Tuning a nanobody against an Asp23/Gls24 family protein

The target is an Asp23/Gls24 family envelope stress response protein from Streptomycetaceae.

Target sequence: MNPMTGSPQERGTELAVARAVAAVPGVAYLSPRLTDRLRSRTAPGVTVRLHTAPDRWEVAIALAVRTGHQAARTAQQVREAVTEAVHSTYPQTLTTPVRVTVTVTAIV

Starting nanobody, numbered sequentially rather than by an antibody scheme: QLQLVESGGGLVQAGGSMRLSCAASGSFSGYVMGWHRQAPGKQRELVAAIRSGIILYDDSVKGRFTISRDNTKNTVYLQMNSLKVEDTAVYYCARLNVENTDKRYWGQGTQVTVSS

Predicted structure:
Amino acid sequence: MNPMTGSPQERGTELAVARAVAAVPGVAYLSPRLTDRLRSRTAPGVTVRLHTAPDRWEVAIALAVRTGHQAARTAQQVREAVTEAVHSTYPQTLTTPVRVTVTVTAIV
Amino acid sequence: QLQLVESGGGLVQAGGSMRLSCAASGSFSGYVMGWHRQAPGKQRELVAAIRSGIILYDDSVKGRFTISRDNTKNTVYLQMNSLKVEDTAVYYCARLNVENTDKRYWGQGTQVTVSS
Repeated sequence: MNPMTGSPQERGTELAVARAVAAVPGVAYLSPRLTDRLRSRTAPGVTVRLHTAPDRWEVAIALAVRTGHQAARTAQQVREAVTEAVHSTYPQTLTTPVRVTVTVTAIV
Repeated sequence: QLQLVESGGGLVQAGGSMRLSCAASGSFSGYVMGWHRQAPGKQRELVAAIRSGIILYDDSVKGRFTISRDNTKNTVYLQMNSLKVEDTAVYYCARLNVENTDKRYWGQGTQVTVSS
């Protein structure tokens, strides 16, 4: 058991988010980060936190963008897909804001 | 610019039913749409929210109220059954939860008054 990867809600959401990000046409791959190795992450390149006071999802994505796609447009499409994935996975958080930070690590 | 117009409010006896409508001037596909209410002297509170097929109700209305939408009319509905005096409030339609641009669009509200 690895309690350092967050709550079950956060972990389950990381998997759903990773799948949604991978489906965005301009995304080449999720980019593992150094902290992923230290934390035994279930979805490298994806970090999900559910905060309280105020309630807020924070999602950090590290990814590579395909050559021929604009990084800014791809990042916006990723933010939209992530928000839908979060709310679909845990509908009880439907009115909880989702803040998404996308880091583009490469263009390949 | 999005406009939201509520209708359907009025006076109703306790135990009665009422249906509110919220017509949007543009598409709300992909957004969370919600009904909120504000009773005198209280803060505005969530009643129900809907996104596609995902629905959330406040516990105080669960089983009595039903939120629904008609995408062809860009309209959201709130069916209110078994109304109680404590449901008396101004009801607002809203488009909620835009990632990174915390913009919320509110209608002007419609009064619902439940008499005993």

All structures and binding outcomes here are predictions from modelled complexes, not measurements.

Q: Would the binder swaps V32I and I54Q help or hurt the predicted interaction with the target?

A: Hurt. In the parent sequence, meaning the best design so far, V32 in CDR1 rests on target L94, and I54 in CDR2 lies against target H87, S88, P91 and L94. The variant cannot be placed reliably on the target, so neither swap can be singled out. Both are dropped.

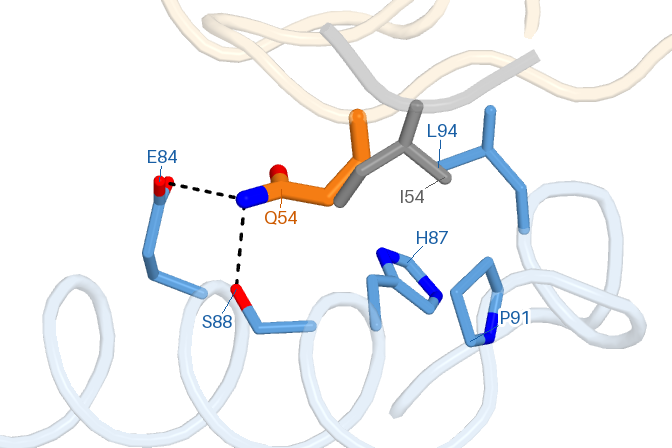
Binder swap I54Q, with the old side chain in gray, the new one in orange and target H87, S88, P91 and L94 in blue. These views use one predicted model apiece and draw its polar contacts as dashes; the discussion ignores those that don't recur across predictions.

Q: True or false: the I54T and L96I design and the parent sequence are predicted to bind about equally?

A: False; the variant is predicted to bind far better and becomes the parent sequence. The smaller T54 keeps target P91 and L94 but leaves H87 and S88, while I96 in CDR3 loosens its contact with target T95. Binder R51 also leaves target L94. However, binder V98 now packs against target T95, and binder N100 forms a backbone hydrogen bond with target V98. That new hold on a target strand may explain the gain.

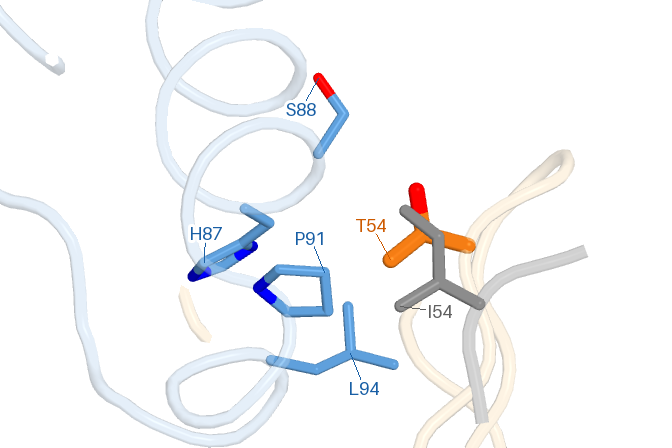
Binder swap I54T beside target H87, S88, P91 and L94.

Q: Do R51Y and D102Y improve predicted binding?

A: No, they make it far worse. In the parent sequence, R51 in CDR2 leans on target T83, and D102 in CDR3 on target P97. With the tyrosines, no convincing complex emerges. The rings may fit poorly, and losing arginine removes a positive charge near an acidic target helix.

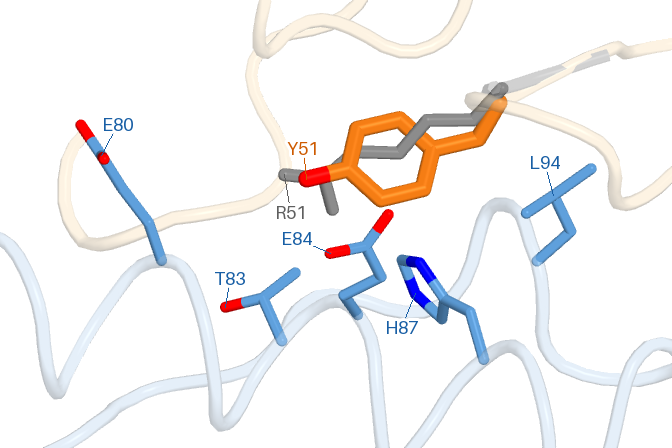
Binder swap R51Y with target E80, T83, E84 and H87.

Q: Would the binder be expected to bind better or worse after I96D, V98L and R104A?

A: Far worse, apparently, with no dependable binding position. Of these CDR3 residues, I96 and R104 only graze target T95, but binder V98 nestles against target H87, T95 and T96 and bonds backbone to backbone with target V98. Leucine may disturb that fit, or the charged aspartate may be costly to shield from water.

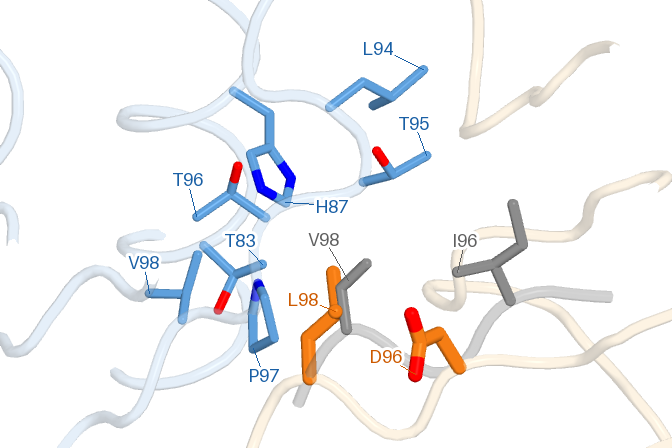
Binder swaps V98L and I96D near target H87, T95, T96 and V98.

Q: Do T54V, E99F and D102V give better predicted affinity than the parent sequence has?

A: No, about equal, so the parent sequence stays. Binder V54, similar in shape to threonine, keeps target P91 and L94 and adds S88. In CDR3, F99 brushes target T83 and V98 as the glutamate does, though no longer E80, and V102 maintains the contact with target P97.

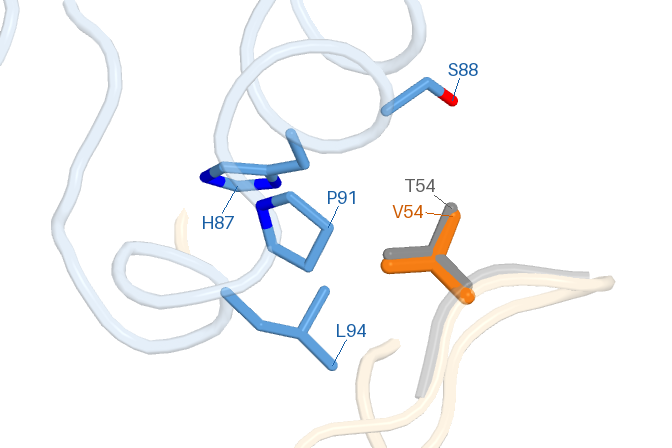
Binder swap T54V with target H87, S88, P91 and L94.

Q: If T54S, I96L and V98D went into the binder, would the modelled complex be more or less stable?

A: Much less stable, with no settled arrangement. Serine removes a methyl group beside target P91 and L94, and I96L restores the starting residue near target T95. Aspartate puts a charge where binder V98 offers a nonpolar surface to target H87, T95 and T96, a plausible but unproven cause.

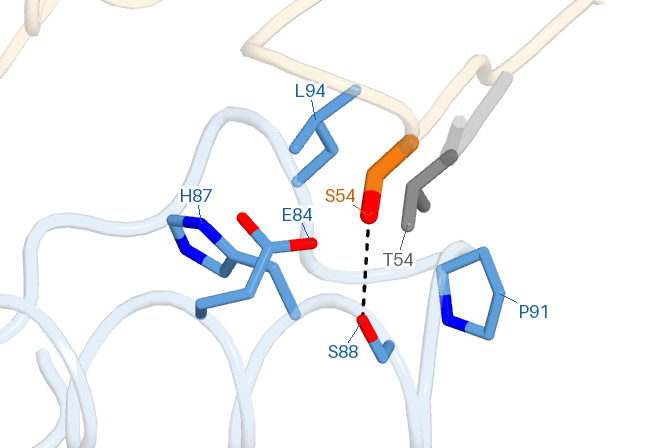
Binder swap T54S near target H87, S88, P91 and L94.

Q: Would A49W and D102L help or hurt the predicted interaction?

A: Hurt, badly. Binder A49 in CDR2 just reaches target L94 and T95, and binder D102 sits against target P97. The variant has no trustworthy fit to inspect, but tryptophan probably needs far more room than the alanine leaves.

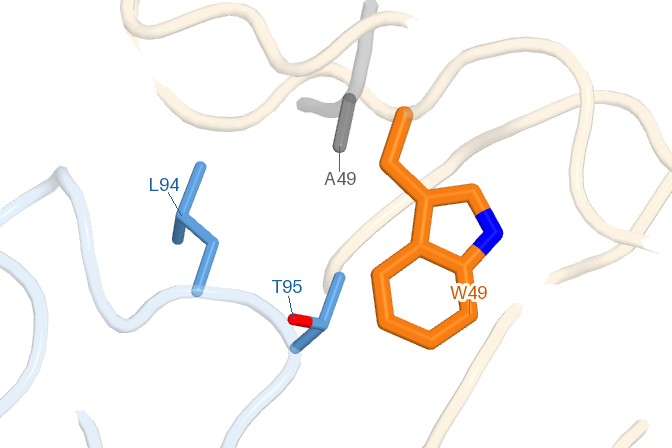
Binder swap A49W beside target L94 and T95.

Q: True or false: the A49Y and S52N design is predicted to bind about as well as the parent sequence?

A: False; its predicted binding is far worse. The swaps alter light CDR2 contacts, from A49 to target L94 and T95 and from S52 to target E84, and the binder's placement becomes uncertain. Another large ring at position 49 again suggests crowding, although the asparagine may contribute.

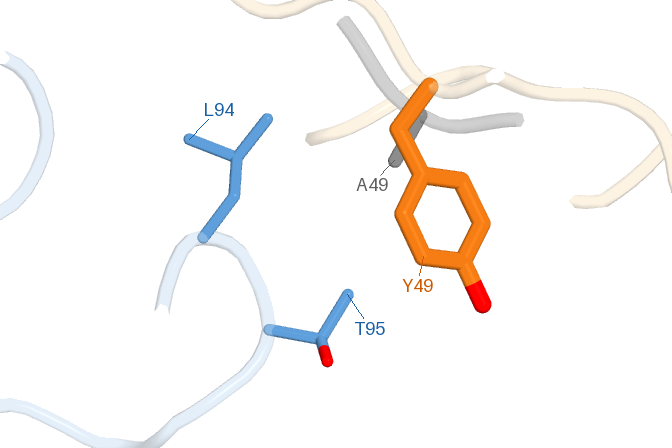
Binder swap A49Y beside target L94 and T95.

Q: Do V98Y and R104L improve predicted binding?

A: No, they make it far worse, and no clear binding mode remains. Binder R104 only skims target T95, so suspicion falls more on binder V98, whose site against target H87, T95 and T96 may be too tight for tyrosine.

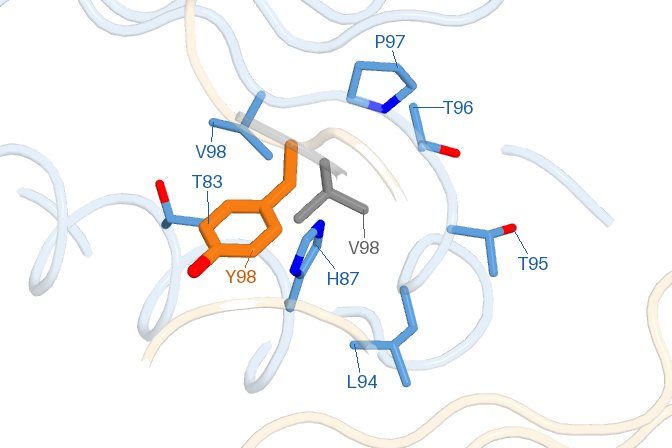
Binder swap V98Y among target H87, T95, T96 and V98.

Q: Would predicted binding be better or worse after A49M, L56F and D102N?

A: Far worse. In the parent sequence, L56 in CDR2 lies against target Q92 and L94, A49 grazes target L94 and T95, and D102 meets target P97. The variant cannot be positioned with confidence. Enlarging two side chains around target L94 may overfill that space.

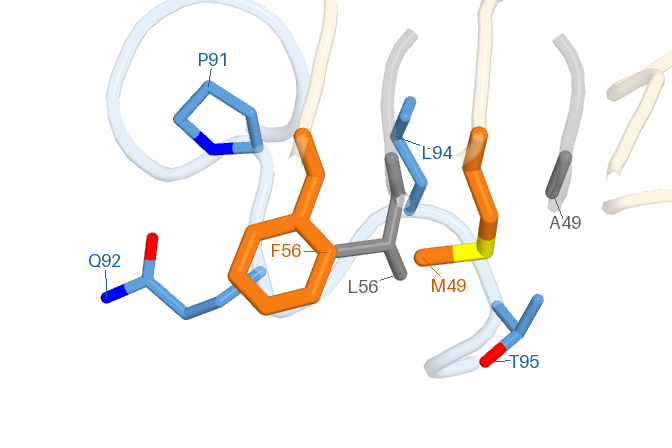
Binder swaps L56F and A49M with target P91, Q92, L94 and T95.

Q: Do V98I, E99I and N100Y give better predicted affinity than the parent sequence has?

A: No, poorer. Binder I98 keeps target H87 and the backbone bond to target V98 but loses T95 and T96. Binder I99 retains only a faint touch on target V98. Binder Y100 loses both the asparagine's backbone bond to target V98 and its packing against target R99. Side chain swaps can apparently break backbone bonds, perhaps by shifting the loop.

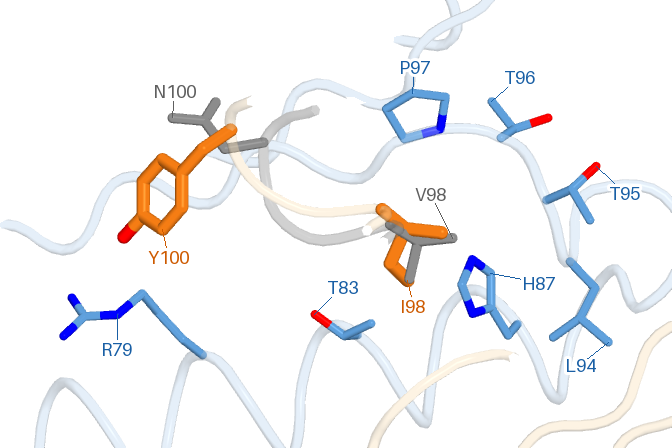
Binder swaps V98I and N100Y with target H87, T95, T96 and P97.

Q: If A49I, S52R and L56W went into the binder, would the modelled complex be more or less stable?

A: Much less stable, without a reliable docking position. All three swaps enlarge CDR2 residues: A49 by target L94 and T95, S52 by target E84, and L56 against target Q92 and L94. Arginine could in principle pair with the glutamate, but the combined bulk may prevent a close approach.

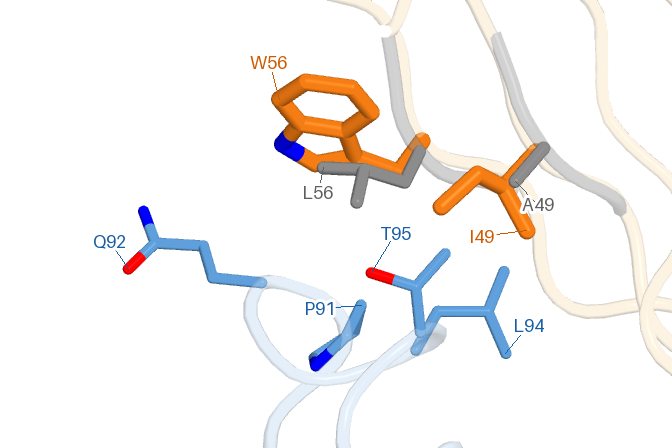
Binder swaps L56W and A49I, overlaid on the earlier design's pose, with target P91, Q92, L94 and T95.

Q: Would I50M, L56W and D102M help or hurt the predicted interaction?

A: Hurt. Binder M50 in CDR2 still grazes target L94 and M102 still meets target P97, but W56 trades target L94 for P91 while keeping Q92. Although binder T54 gains a hydrogen bond to target E84, framework L46 leaves target T95 and binder N100 loses its backbone bond to target V98. The tryptophan may be nudging the whole binder aside.

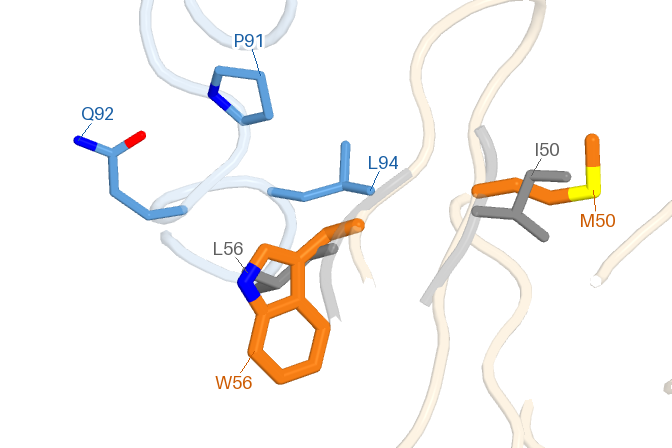
Binder swaps L56W and I50M with target P91, Q92 and L94.

Q: True or false: the R51F and T54Y design and the parent sequence have about equal predicted affinity?

A: False; the variant is predicted to bind far worse, with no well-defined complex. Rings replace binder R51 against target T83 and binder T54 against target P91 and L94. As with R51Y, added bulk or lost charge could be responsible.

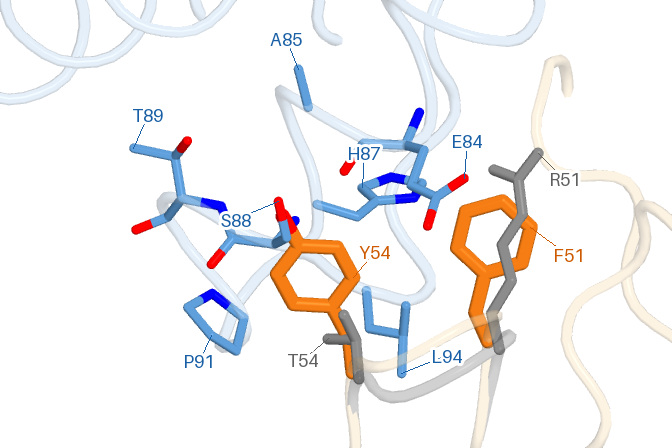
Binder swaps R51F and T54Y, overlaid on the earlier design's pose, with target E84, H87, P91 and L94.

Q: Do A49V and E99F improve predicted binding?

A: Yes, and both enter the parent sequence. Glancing contacts turn into firm packing, for binder V49 against target L94 and T95 and binder F99 against target E80 and T83, although binder L46 leaves target T95. Valine seems to fill a small gap, while the ring covers part of the helix. E99F also appears in an earlier neutral design, so any benefit from it may depend on the accompanying swaps.

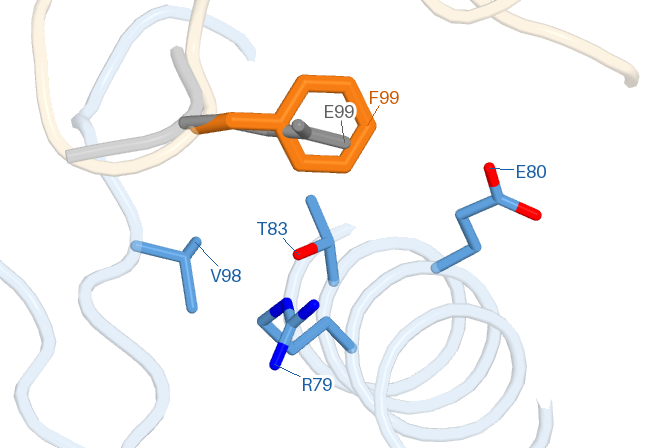
Binder swap E99F with target R79, E80, T83 and V98.

Q: Would the binder be expected to bind better or worse after S52A and D102S?

A: Worse, apparently. Binder A52 brushes target E84 and binder S102 rests on target P97, just like the residues they replace. The contacts do not explain the decline.

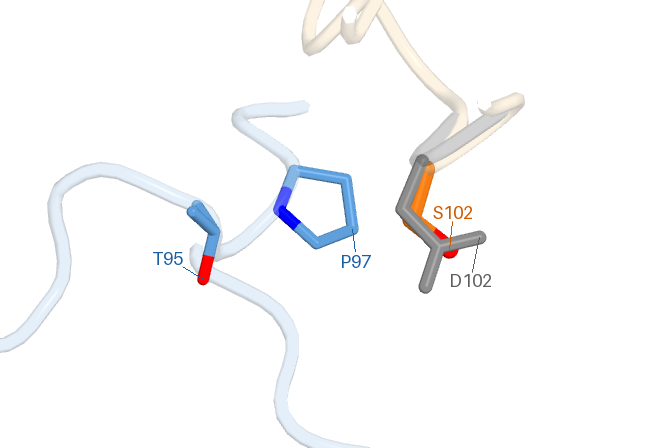
Binder swap D102S beside target T95 and P97.

Q: Do I50L, D102A and R104Y give better predicted affinity than the parent sequence has?

A: Yes, better, and all three are carried forward. Binder L50 and Y104 still only skim target L94 and T95, respectively, and A102 stays against target P97. Alanine's methyl group may suit the nonpolar proline ring, but the unchanged contacts neither explain the gain nor identify its source.

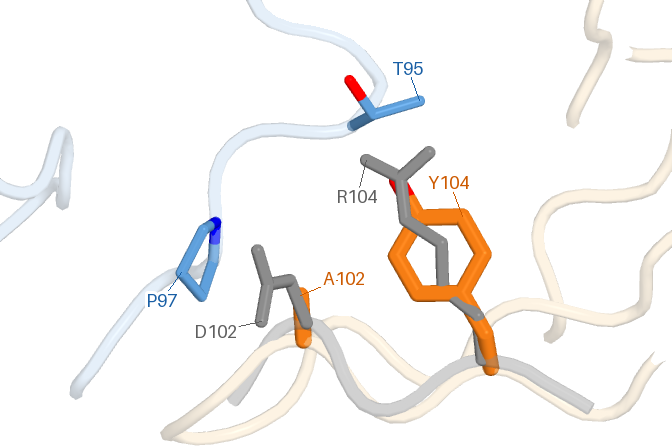
Binder swaps D102A and R104Y beside target T95 and P97.

Q: If V49S and V98S went into the binder, would the modelled complex be more or less stable?

A: Much less stable, with no credible placement. Binder V49 presses on target L94 and T95, while binder V98 meets target H87 and T95 and bonds to the backbone of target V98. Small, polar serines probably provide too little packing surface.

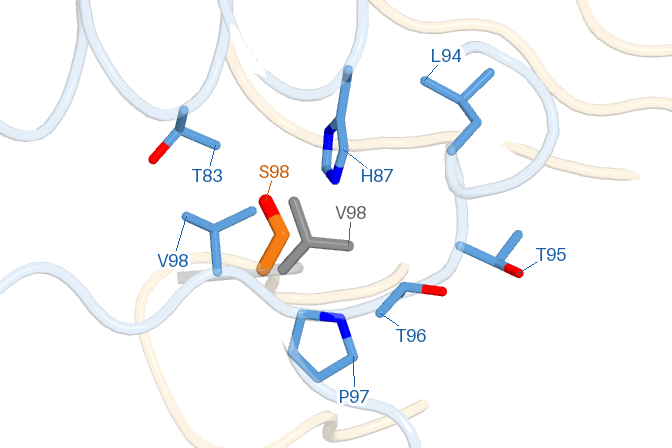
Binder swap V98S among target H87, T95, T96 and V98.

Q: Would L50F and A102G help or hurt the predicted interaction?

A: Hurt. Binder F50 still only grazes target L94, G102 keeps little contact with target P97, and N100 loses its backbone bond to target V98. New packing by binder R51, I96 and V98, on target T83, T95 and P97 respectively, does not compensate. Glycine may leave CDR3 too flexible.

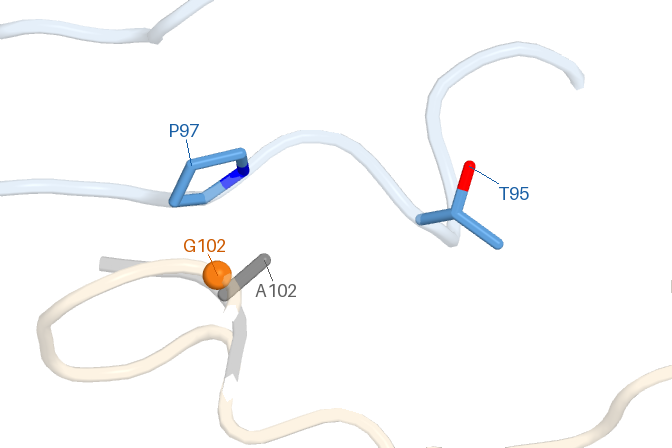
Binder swap A102G beside target T95 and P97.

The best design overall carries A49V, I50L, I54T, L96I, E99F, D102A and R104Y. It is predicted to bind far better than the start, with moderate confidence in its modelled interface.

Final sequence: QLQLVESGGGLVQAGGSMRLSCAASGSFSGYVMGWHRQAPGKQRELVAVLRSGTILYDDSVKGRFTISRDNTKNTVYLQMNSLKVEDTAVYYCARINVFNTAKYYWGQGTQVTVSS

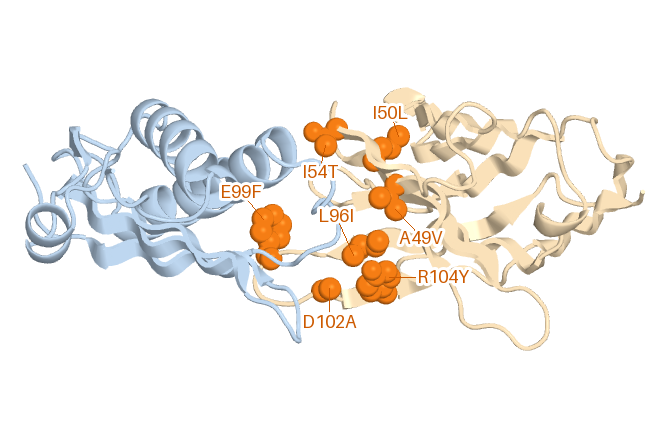
The whole final complex, with the target in pale blue, the binder in pale orange and side chains that differ from the start as orange spheres.

Against this target, the predictions favor compact packing around its loop from P91 to P97. Binder V32, V49, T54 and L56 surround target L94, with valine favored at 49, threonine or possibly valine at 54, and leucine at 56. In CDR3, they favor V98 against target H87 and T95, backbone bonds from binder V98 and N100 to target V98, and alanine at 102 against target P97. Along the target helix, binder F99 covers E80 and T83, and binder R51 forms a salt bridge with E84.

The predictions disfavor designs with anything larger than valine at binder position 49, aromatic rings at 51, 54 or 56, tyrosine at 100, glycine at 102, or any tested replacement for valine at 98. Because every design combines swaps, these preferences are inferences rather than isolated effects.